# Fitting a nanobody to a mixed charged and nonpolar surface

The target, a DUF6504 domain-containing protein from Actinomycetota, offered a run of strands and an adjoining loop on which arginines and acidic residues lay among nonpolar side chains. A binder had to cover the greasy parts while compensating any polar groups it stripped of water.

Target sequence: MVTLIEEPVDVSAVFRGGRLRPTAFLWRGRRYDIRRVLGTYRLLKGRYLELHYSVMSDNPEVYELRFSTEGMSWSLVRVHSEG

Starting nanobody: QVQLQESGGGLVQAGGSLRLSCAASGTSSRILGMGWYRQAPGKEREFVAAIYDDGDTDYADSVKGRFTISRDNAKNTVYLQMNSLKPEDTAVYYCAVRTVRRSTLIHGLYWGQGTQVTVSS

Predicted starting complex, target first:
Amino acid sequence: MVTLIEEPVDVSAVFRGGRLRPTAFLWRGRRYDIRRVLGTYRLLKGRYLELHYSVMSDNPEVYELRFSTEGMSWSLVRVHSEG
Amino acid sequence: QVQLQESGGGLVQAGGSLRLSCAASGTSSRILGMGWYRQAPGKEREFVAAIYDDGDTDYADSVKGRFTISRDNAKNTVYLQMNSLKPEDTAVYYCAVRTVRRSTLIHGLYWGQGTQVTVSS
């Protein structure tokens, strides 16, 4: 089951080995520490990249975060859940 | 459709050991990882341990150093060795298999039936 969210979120992130990696995000008043980045992909929107991260926290859900290089901002795009 | 066969639970005294196993079958999607969650009565299901397709492992802080996850790739089987068990480890342990469909990048999560682990003092 995939739920469309499309909400801005605050994200803690690091650069490691020259790559941007999110480490935690705040969504609707709750902190989600990222246990693992399960996948990434990039989209080109005009001349700007959007970097997508599928991440998991301690719960079973998968959160799809997007970093927009146009605004240098983060959003929660989708939540992937069991059924 | 992923099917999971769990085994290895039971009753054990504090300080004892158990080994859980979970075998996955019937999947056409790529398996990203396999692991366990646990749920004690009246509590939320919590992450315990996982092993991923690159061999990397992850553990909840509460079990680190006591539990070891491993995988037999040929059998799509994951094992959880639980040592130095404490009464607070008492829970139903659920095997979890995480998949992705390459064409859509949609993630799936599949659960076993659950295996009771009871640690008496």

All structures and outcomes here were computed, not measured. Numbering is sequential along each chain, not an antibody scheme. Swapped residues belong to the nanobody, and the partners they touch to the target. Each design was built on and compared with the best so far, the incumbent.

## Y52F/Y59L/R98S

Tyr52 in CDR2 lay against the target's Arg36 and Met56, and Tyr59 made a backbone hydrogen bond to Arg35. Arg98 in CDR3 touched Leu38 and Met56 and hydrogen-bonded to the Pro60 backbone. The swaps were predicted to destabilize the complex greatly, and no reliable pose emerged. Serine was probably too short to replace arginine, though any swap could have contributed.

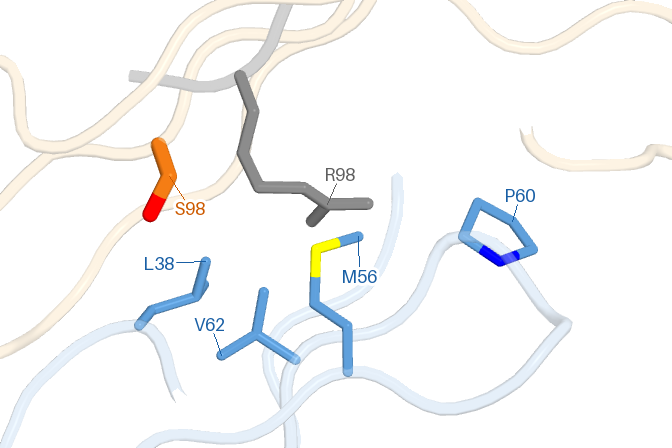
R98S near target Leu38, Met56, Pro60 and Val62, with the old side chain gray, the new orange and target residues blue. Here and below, any dashes link polar atoms that lie close in one sampled model; the discussion ignores those that don't recur across predictions.

## D54Q/R98F

Asp54 in CDR2 formed a salt bridge with the target's Arg36, while Arg98 bonded to Pro60. This design was computed to be strongly unfavorable, its placement uncertain. Glutamine lacks the charge and phenylalanine the hydrogen-bond donor, so either loss might have mattered.

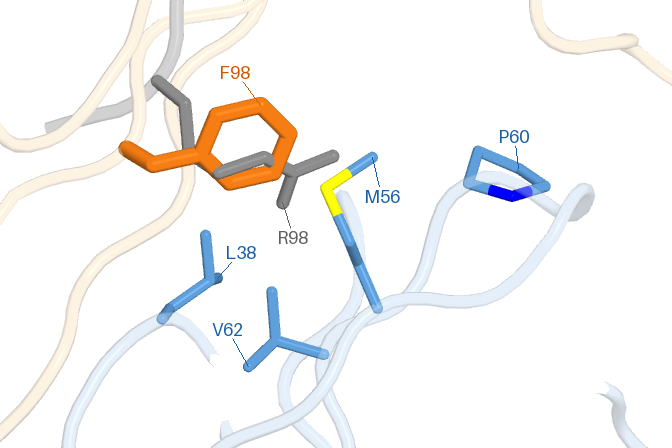
R98F beside target Leu38, Met56, Pro60 and Val62.

## D53R/D56S/R98Y

In CDR2, Asp53 had no steady partner and Asp56 paired with the target's Arg36; Arg98 again reached Pro60. Marked destabilization was predicted, without a dependable pose. Removing two acids and adding a positive charge near Arg36 may have spoiled the electrostatic match.

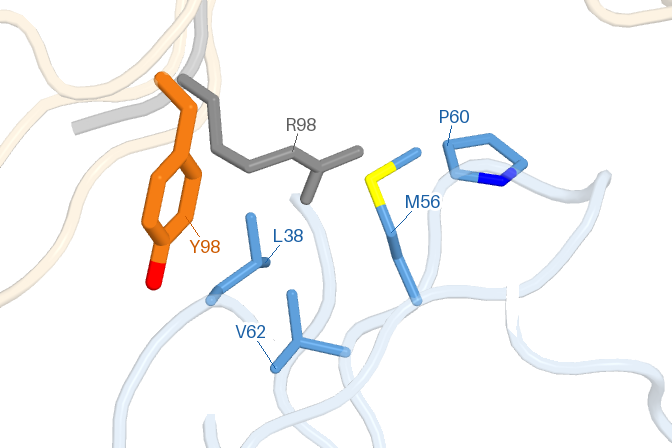
R98Y overlaid on the earlier pose, with target Leu38, Met56, Pro60 and Val62.

## L105R/G108S

In CDR3, Leu105 rested on the target's Tyr41, and Gly108 made no lasting contact. The pair was predicted to stabilize the complex greatly and became the incumbent. Arg105 still lay on Tyr41 and Ser108 found no partner, leaving the gain unexplained by contacts. Arginine can stack on aromatic rings, and serine might have stiffened the loop.

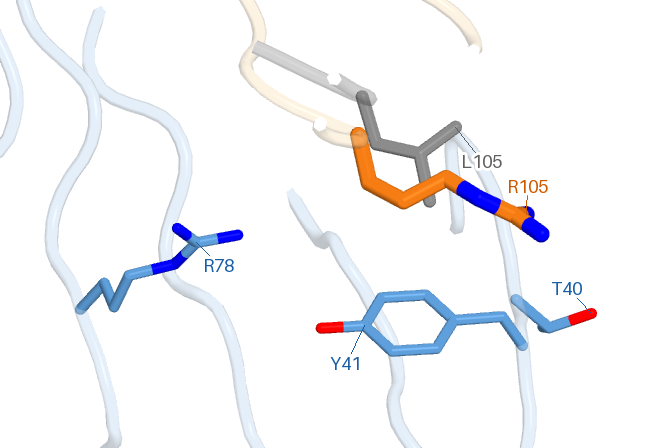
L105R among target Thr40, Tyr41 and Arg78.

## L32N/H107F/L109I

Leu32 in CDR1 grazed the target's Leu38. In CDR3, His107 sat against Leu38, Ser54, Val62 and His80, with a backbone hydrogen bond to His80, and Leu109 touched Pro60. The swaps were computed to be favorable, and all were carried forward. Asn32 still only brushed Leu38, Phe107 kept every histidine contact, and Ile109 added Glu61 and Ser81. A less polar ring plausibly suited the largely hydrophobic patch, although its share was not isolated.

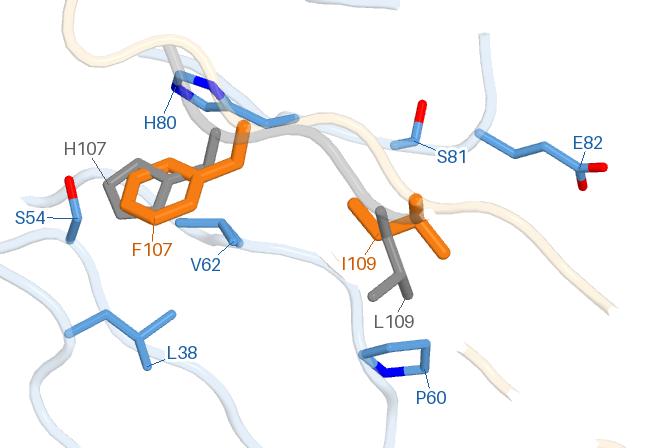
H107F and L109I with target Leu38, Ser54, Pro60, Val62, His80, Ser81 and Glu82.

## Y52F/F107L

Tyr52 covered the target's Arg36 and Met56, and Phe107 spanned the patch from Leu38 to His80. The design was predicted to destabilize the complex. Phe52 added Leu38, but Leu107 held only Leu38 and Val62, losing Ser54, His80 and the backbone bond. Leucine seemed too small to bridge the patch.

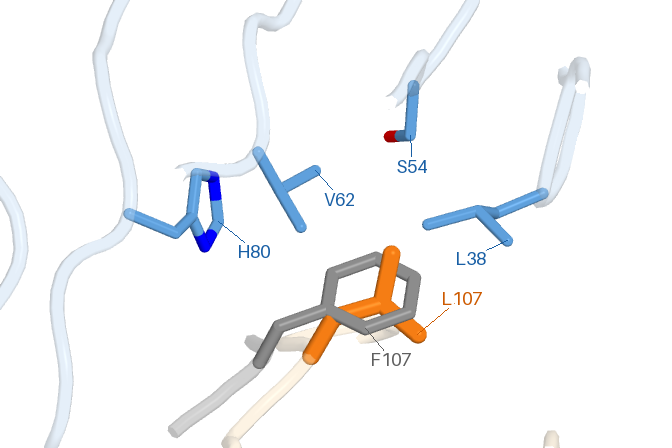
F107L against target Leu38, Ser54, Val62 and His80.

## Y52I/A96F

Tyr52 met the target's Arg36 and Met56, while Ala96, at the base of CDR3, touched Pro60. These swaps were computed to be highly unfavorable. Ile52 lost Met56, Phe96 had no steady partner, and the binder's Asp54 lost its salt bridge. Extra bulk at 96 may have shifted the interface, or isoleucine may have covered too little.

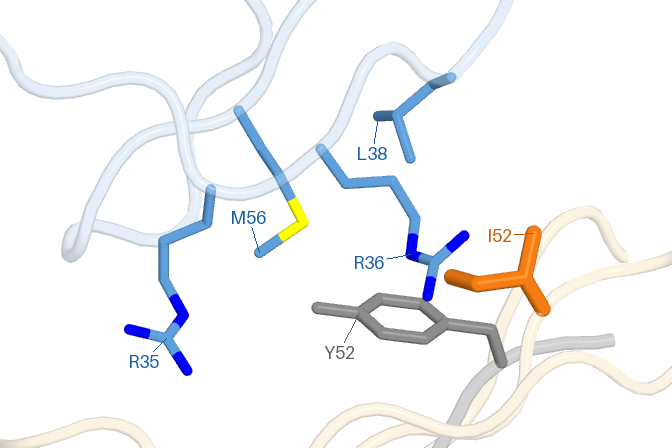
Y52I near target Arg35, Arg36, Leu38 and Met56.

## R105Y/I109L

Arg105 lay on the target's Tyr41, and Ile109 touched Pro60, Glu61 and Ser81. Predicted stability was essentially unchanged, so the incumbent stayed. Tyr105 kept Tyr41, while Leu109 traded Glu61 for a backbone bond with Gly83, and the binder's Arg98 lost its Pro60 bond. Either flat group apparently served at 105, unless opposing effects cancelled.

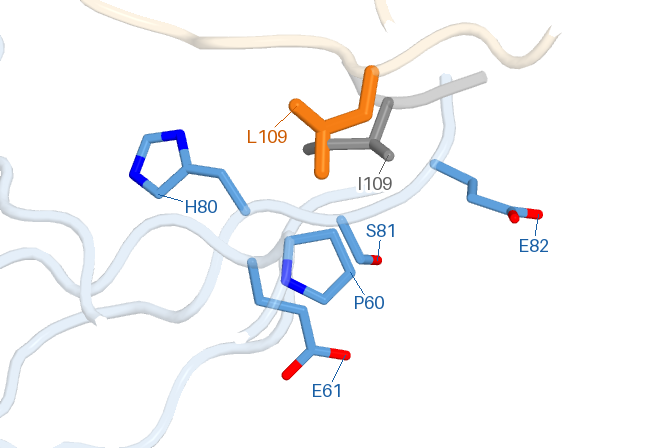
I109L with target Pro60, Glu61, His80, Ser81 and Glu82.

## Y52W/F107L

Tyr52 bordered the target's Arg36 and Met56; Phe107 bridged Leu38, Ser54, Val62 and His80. The result was computed to be unfavorable. Trp52 gained Leu38, but Leu107 retained Leu38 alone, and the binder's Arg105 and Ile106 left Tyr41 and Val2. The ring at 107 may have helped seat its neighbors.

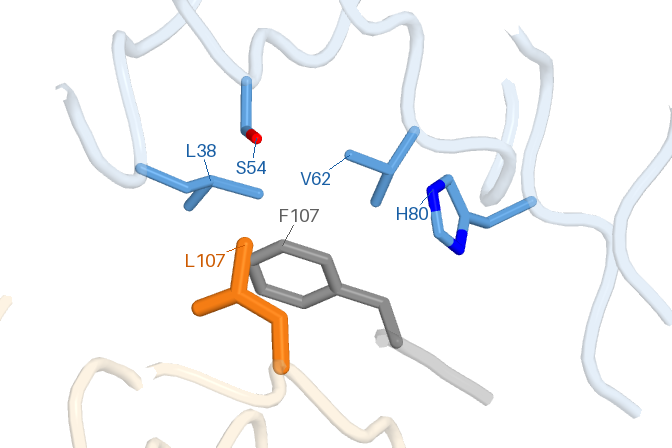
F107L facing target Leu38, Ser54, Val62 and His80.

## I106L/F107L

Ile106 in CDR3 touched the target's Val2, next to Phe107 on its patch. Severe destabilization was predicted, and no trustworthy pose was found. Earlier Leu107 designs had suffered less, suggesting that isoleucine's branching at 106 also mattered.

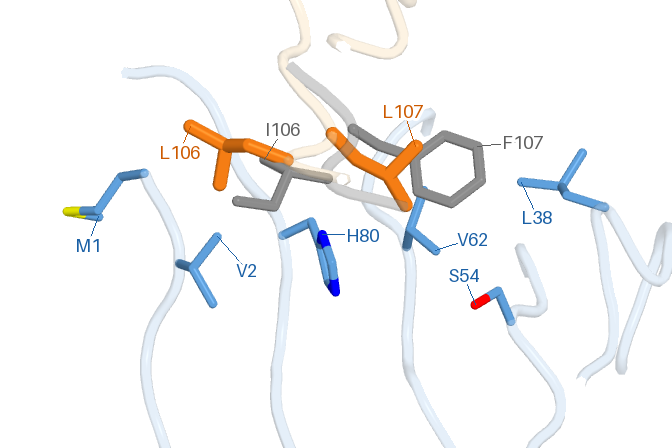
F107L and I106L overlaid on the earlier pose, with target Met1, Val2, Leu38, Ser54, Val62 and His80.

## G33A/R98Y

Gly33 in CDR1 had no steady partner; Arg98 touched the target's Leu38 and bonded to the Pro60 backbone. This pair was predicted to stabilize the complex and became the incumbent. Tyr98 kept that bond and lay against Pro60 and Val62, apparently combining a donor with a useful nonpolar face. Ala33 made no steady contact but may have helped position the binder's Asn32, which now bonded to the Leu38 backbone. The earlier setback with Tyr98 thus probably reflected D53R/D56S, though the background also differed.

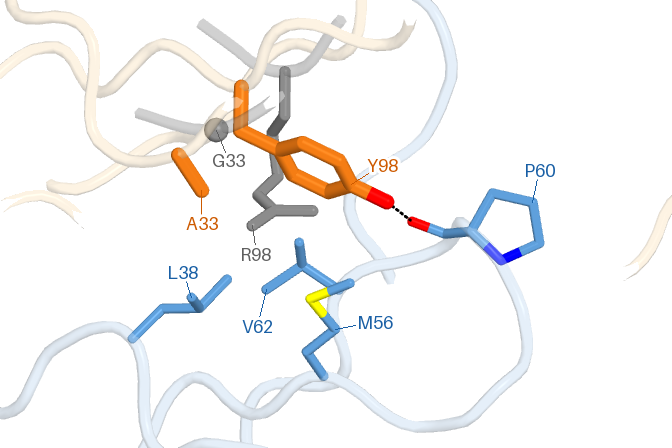
R98Y and G33A with target Leu38, Met56, Pro60 and Val62.

## Y52D/Y98F

Tyr52 now covered the target's Arg36, Leu38 and Met56, and Tyr98 held Pro60 and Val62. The swaps were computed to be strongly unfavorable. Asp52 paired with Arg36 but gave up its packing, and the binder's Asp53, Asp54 and Asp58 lost their salt bridges. Phe98, lacking a hydroxyl, touched Leu38, Met56 and Val62 without bonding to Pro60. Crowded acids and the missing donor were both plausible causes.

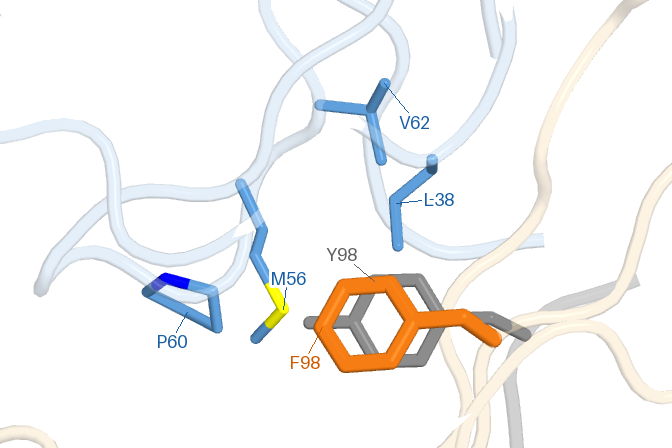
Y98F among target Leu38, Met56, Pro60 and Val62.

## I106W/F107M

Ile106 touched the target's Val2 and His80, and Phe107 both contacted and bonded to His80. A large loss of stability was predicted. Trp106 added Arg78, but the binder's Thr104 lost its backbone bond to that residue, and Met107 kept only Leu38 and Val62. Flexible methionine seemed a poor substitute for a ring, and tryptophan may have displaced the loop.

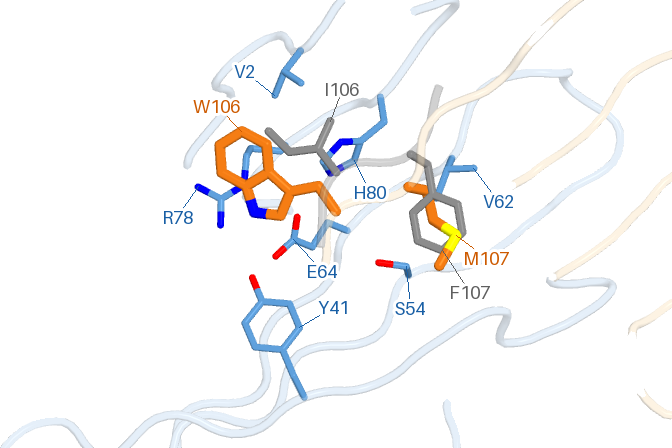
F107M and I106W with target Val2, Tyr41, Ser54, Val62, Glu64, Arg78 and His80.

## I106D/I109V

Ile106 rested on the target's Val2 and His80; Ile109 touched Glu61 and Ser81 and shared a backbone bond with Gly83. The design was predicted to destabilize the complex substantially. Asp106 made no lasting contact, Val109 lost Glu61, and the binder's Thr104 again released Arg78. A carboxylate probably could not replace the nonpolar contact at 106.

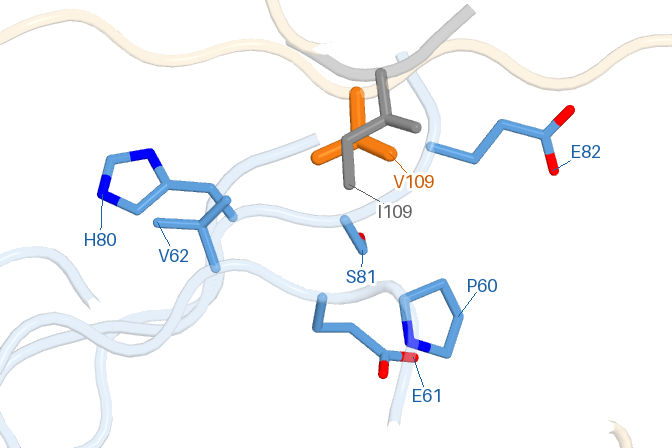
I109V near target Pro60, Glu61, Val62, His80, Ser81 and Glu82.

## D54M/D58S

The binder's Asp54 and Asp58 formed salt bridges with the target's Arg36 and Arg35, respectively. The swaps were computed to be roughly neutral and were not kept. Met54 merely grazed Arg36, while Ser58 still touched Arg35. These ion pairs may have contributed little, perhaps because water competed for them and other aspartates remained near Arg36.

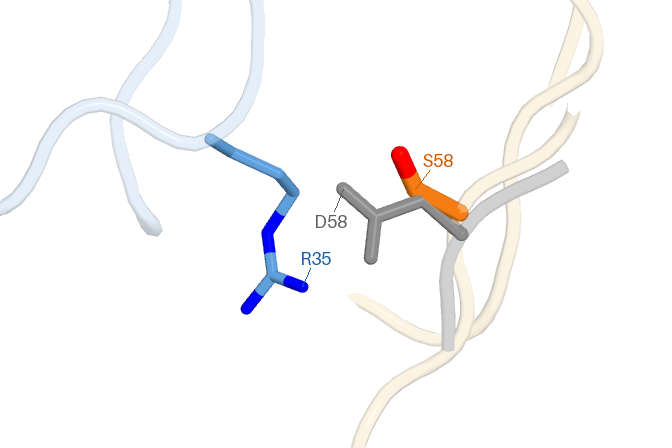
D58S beside target Arg35.

## N32F/Y59N/F107I

Asn32 bonded to the target's Leu38 backbone, Tyr59 bonded through its own backbone to Arg35, and Phe107 covered its patch. The combination was computed to be very unfavorable. Phe32 touched Leu38 without a hydrogen bond, Asn59 only skimmed Arg35, and Ile107 kept just Val62 and His80. Lost hydrogen bonds and reduced coverage probably shared the cost.

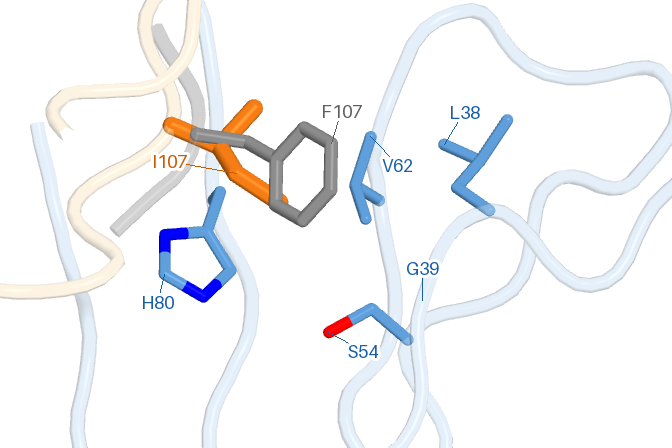
F107I with target Leu38, Gly39, Ser54, Val62 and His80.

## D58Y/Y98V

The binder's Asp58 paired with the target's Arg35, and Tyr98 engaged Pro60 and Val62. Strong destabilization was predicted, with no credible pose. Since losing the charge at 58 had been tolerated, short, donor-free valine was the likelier cause, though tyrosine's bulk at 58 could also have interfered.

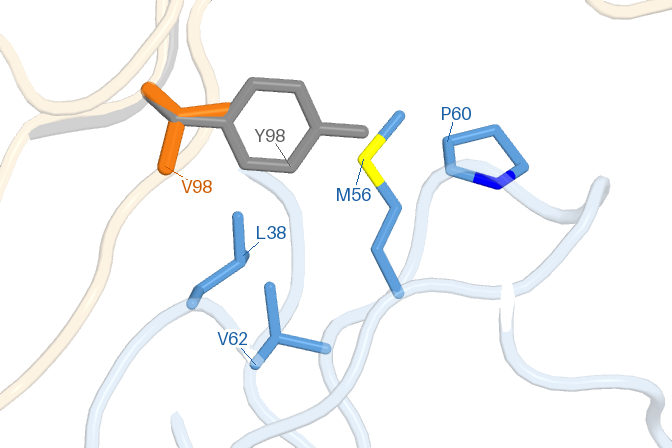
Y98V overlaid on the earlier pose, with target Leu38, Met56, Pro60 and Val62.

## The resulting nanobody

The best design carried L32N/G33A/R98Y/L105R/H107F/G108S/L109I and was predicted, with a confident pose, to form a far more stable complex than the starting nanobody.

Final sequence: QVQLQESGGGLVQAGGSLRLSCAASGTSSRINAMGWYRQAPGKEREFVAAIYDDGDTDYADSVKGRFTISRDNAKNTVYLQMNSLKPEDTAVYYCAVYTVRRSTRIFSIYWGQGTQVTVSS

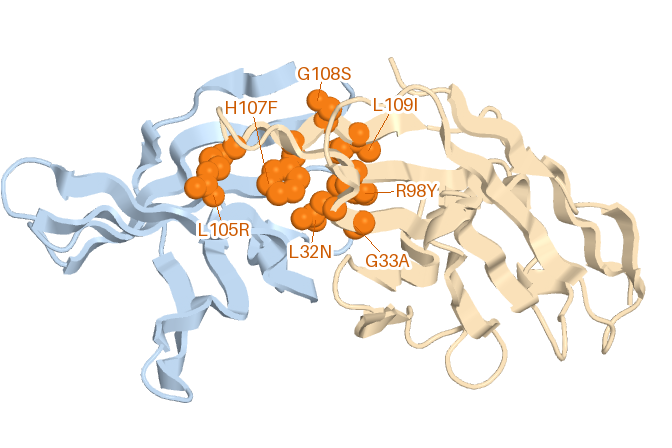
The final complex, with the target pale blue, the binder pale orange and side chains differing from the start as orange spheres.

## What the target asked of a binder

The predictions favored an aromatic ring at binder position 107, spanning the target's Leu38, Ser54, Val62 and His80; every design with an aliphatic residue there lost ground. At 98 they favored a long side chain able to donate a hydrogen bond to the Pro60 backbone, with tyrosine in the best design. Isoleucine was preferred at 106, against Val2 and His80, and arginine or tyrosine at 105, against Tyr41. Position 109 accepted isoleucine or leucine.

In CDR2, the predictions favored Tyr52 over the target's Arg36, Leu38 and Met56, with some acidic residues nearby, although the salt bridges from binder positions 54 and 58 appeared dispensable. Because swaps always came in groups, these preferences remained inferences. The changes to avoid were losing the ring at 107 or the donor at 98, replacing Ile106 or Tyr52, adding bulk at 96, and bringing positive charge toward the target's Arg36.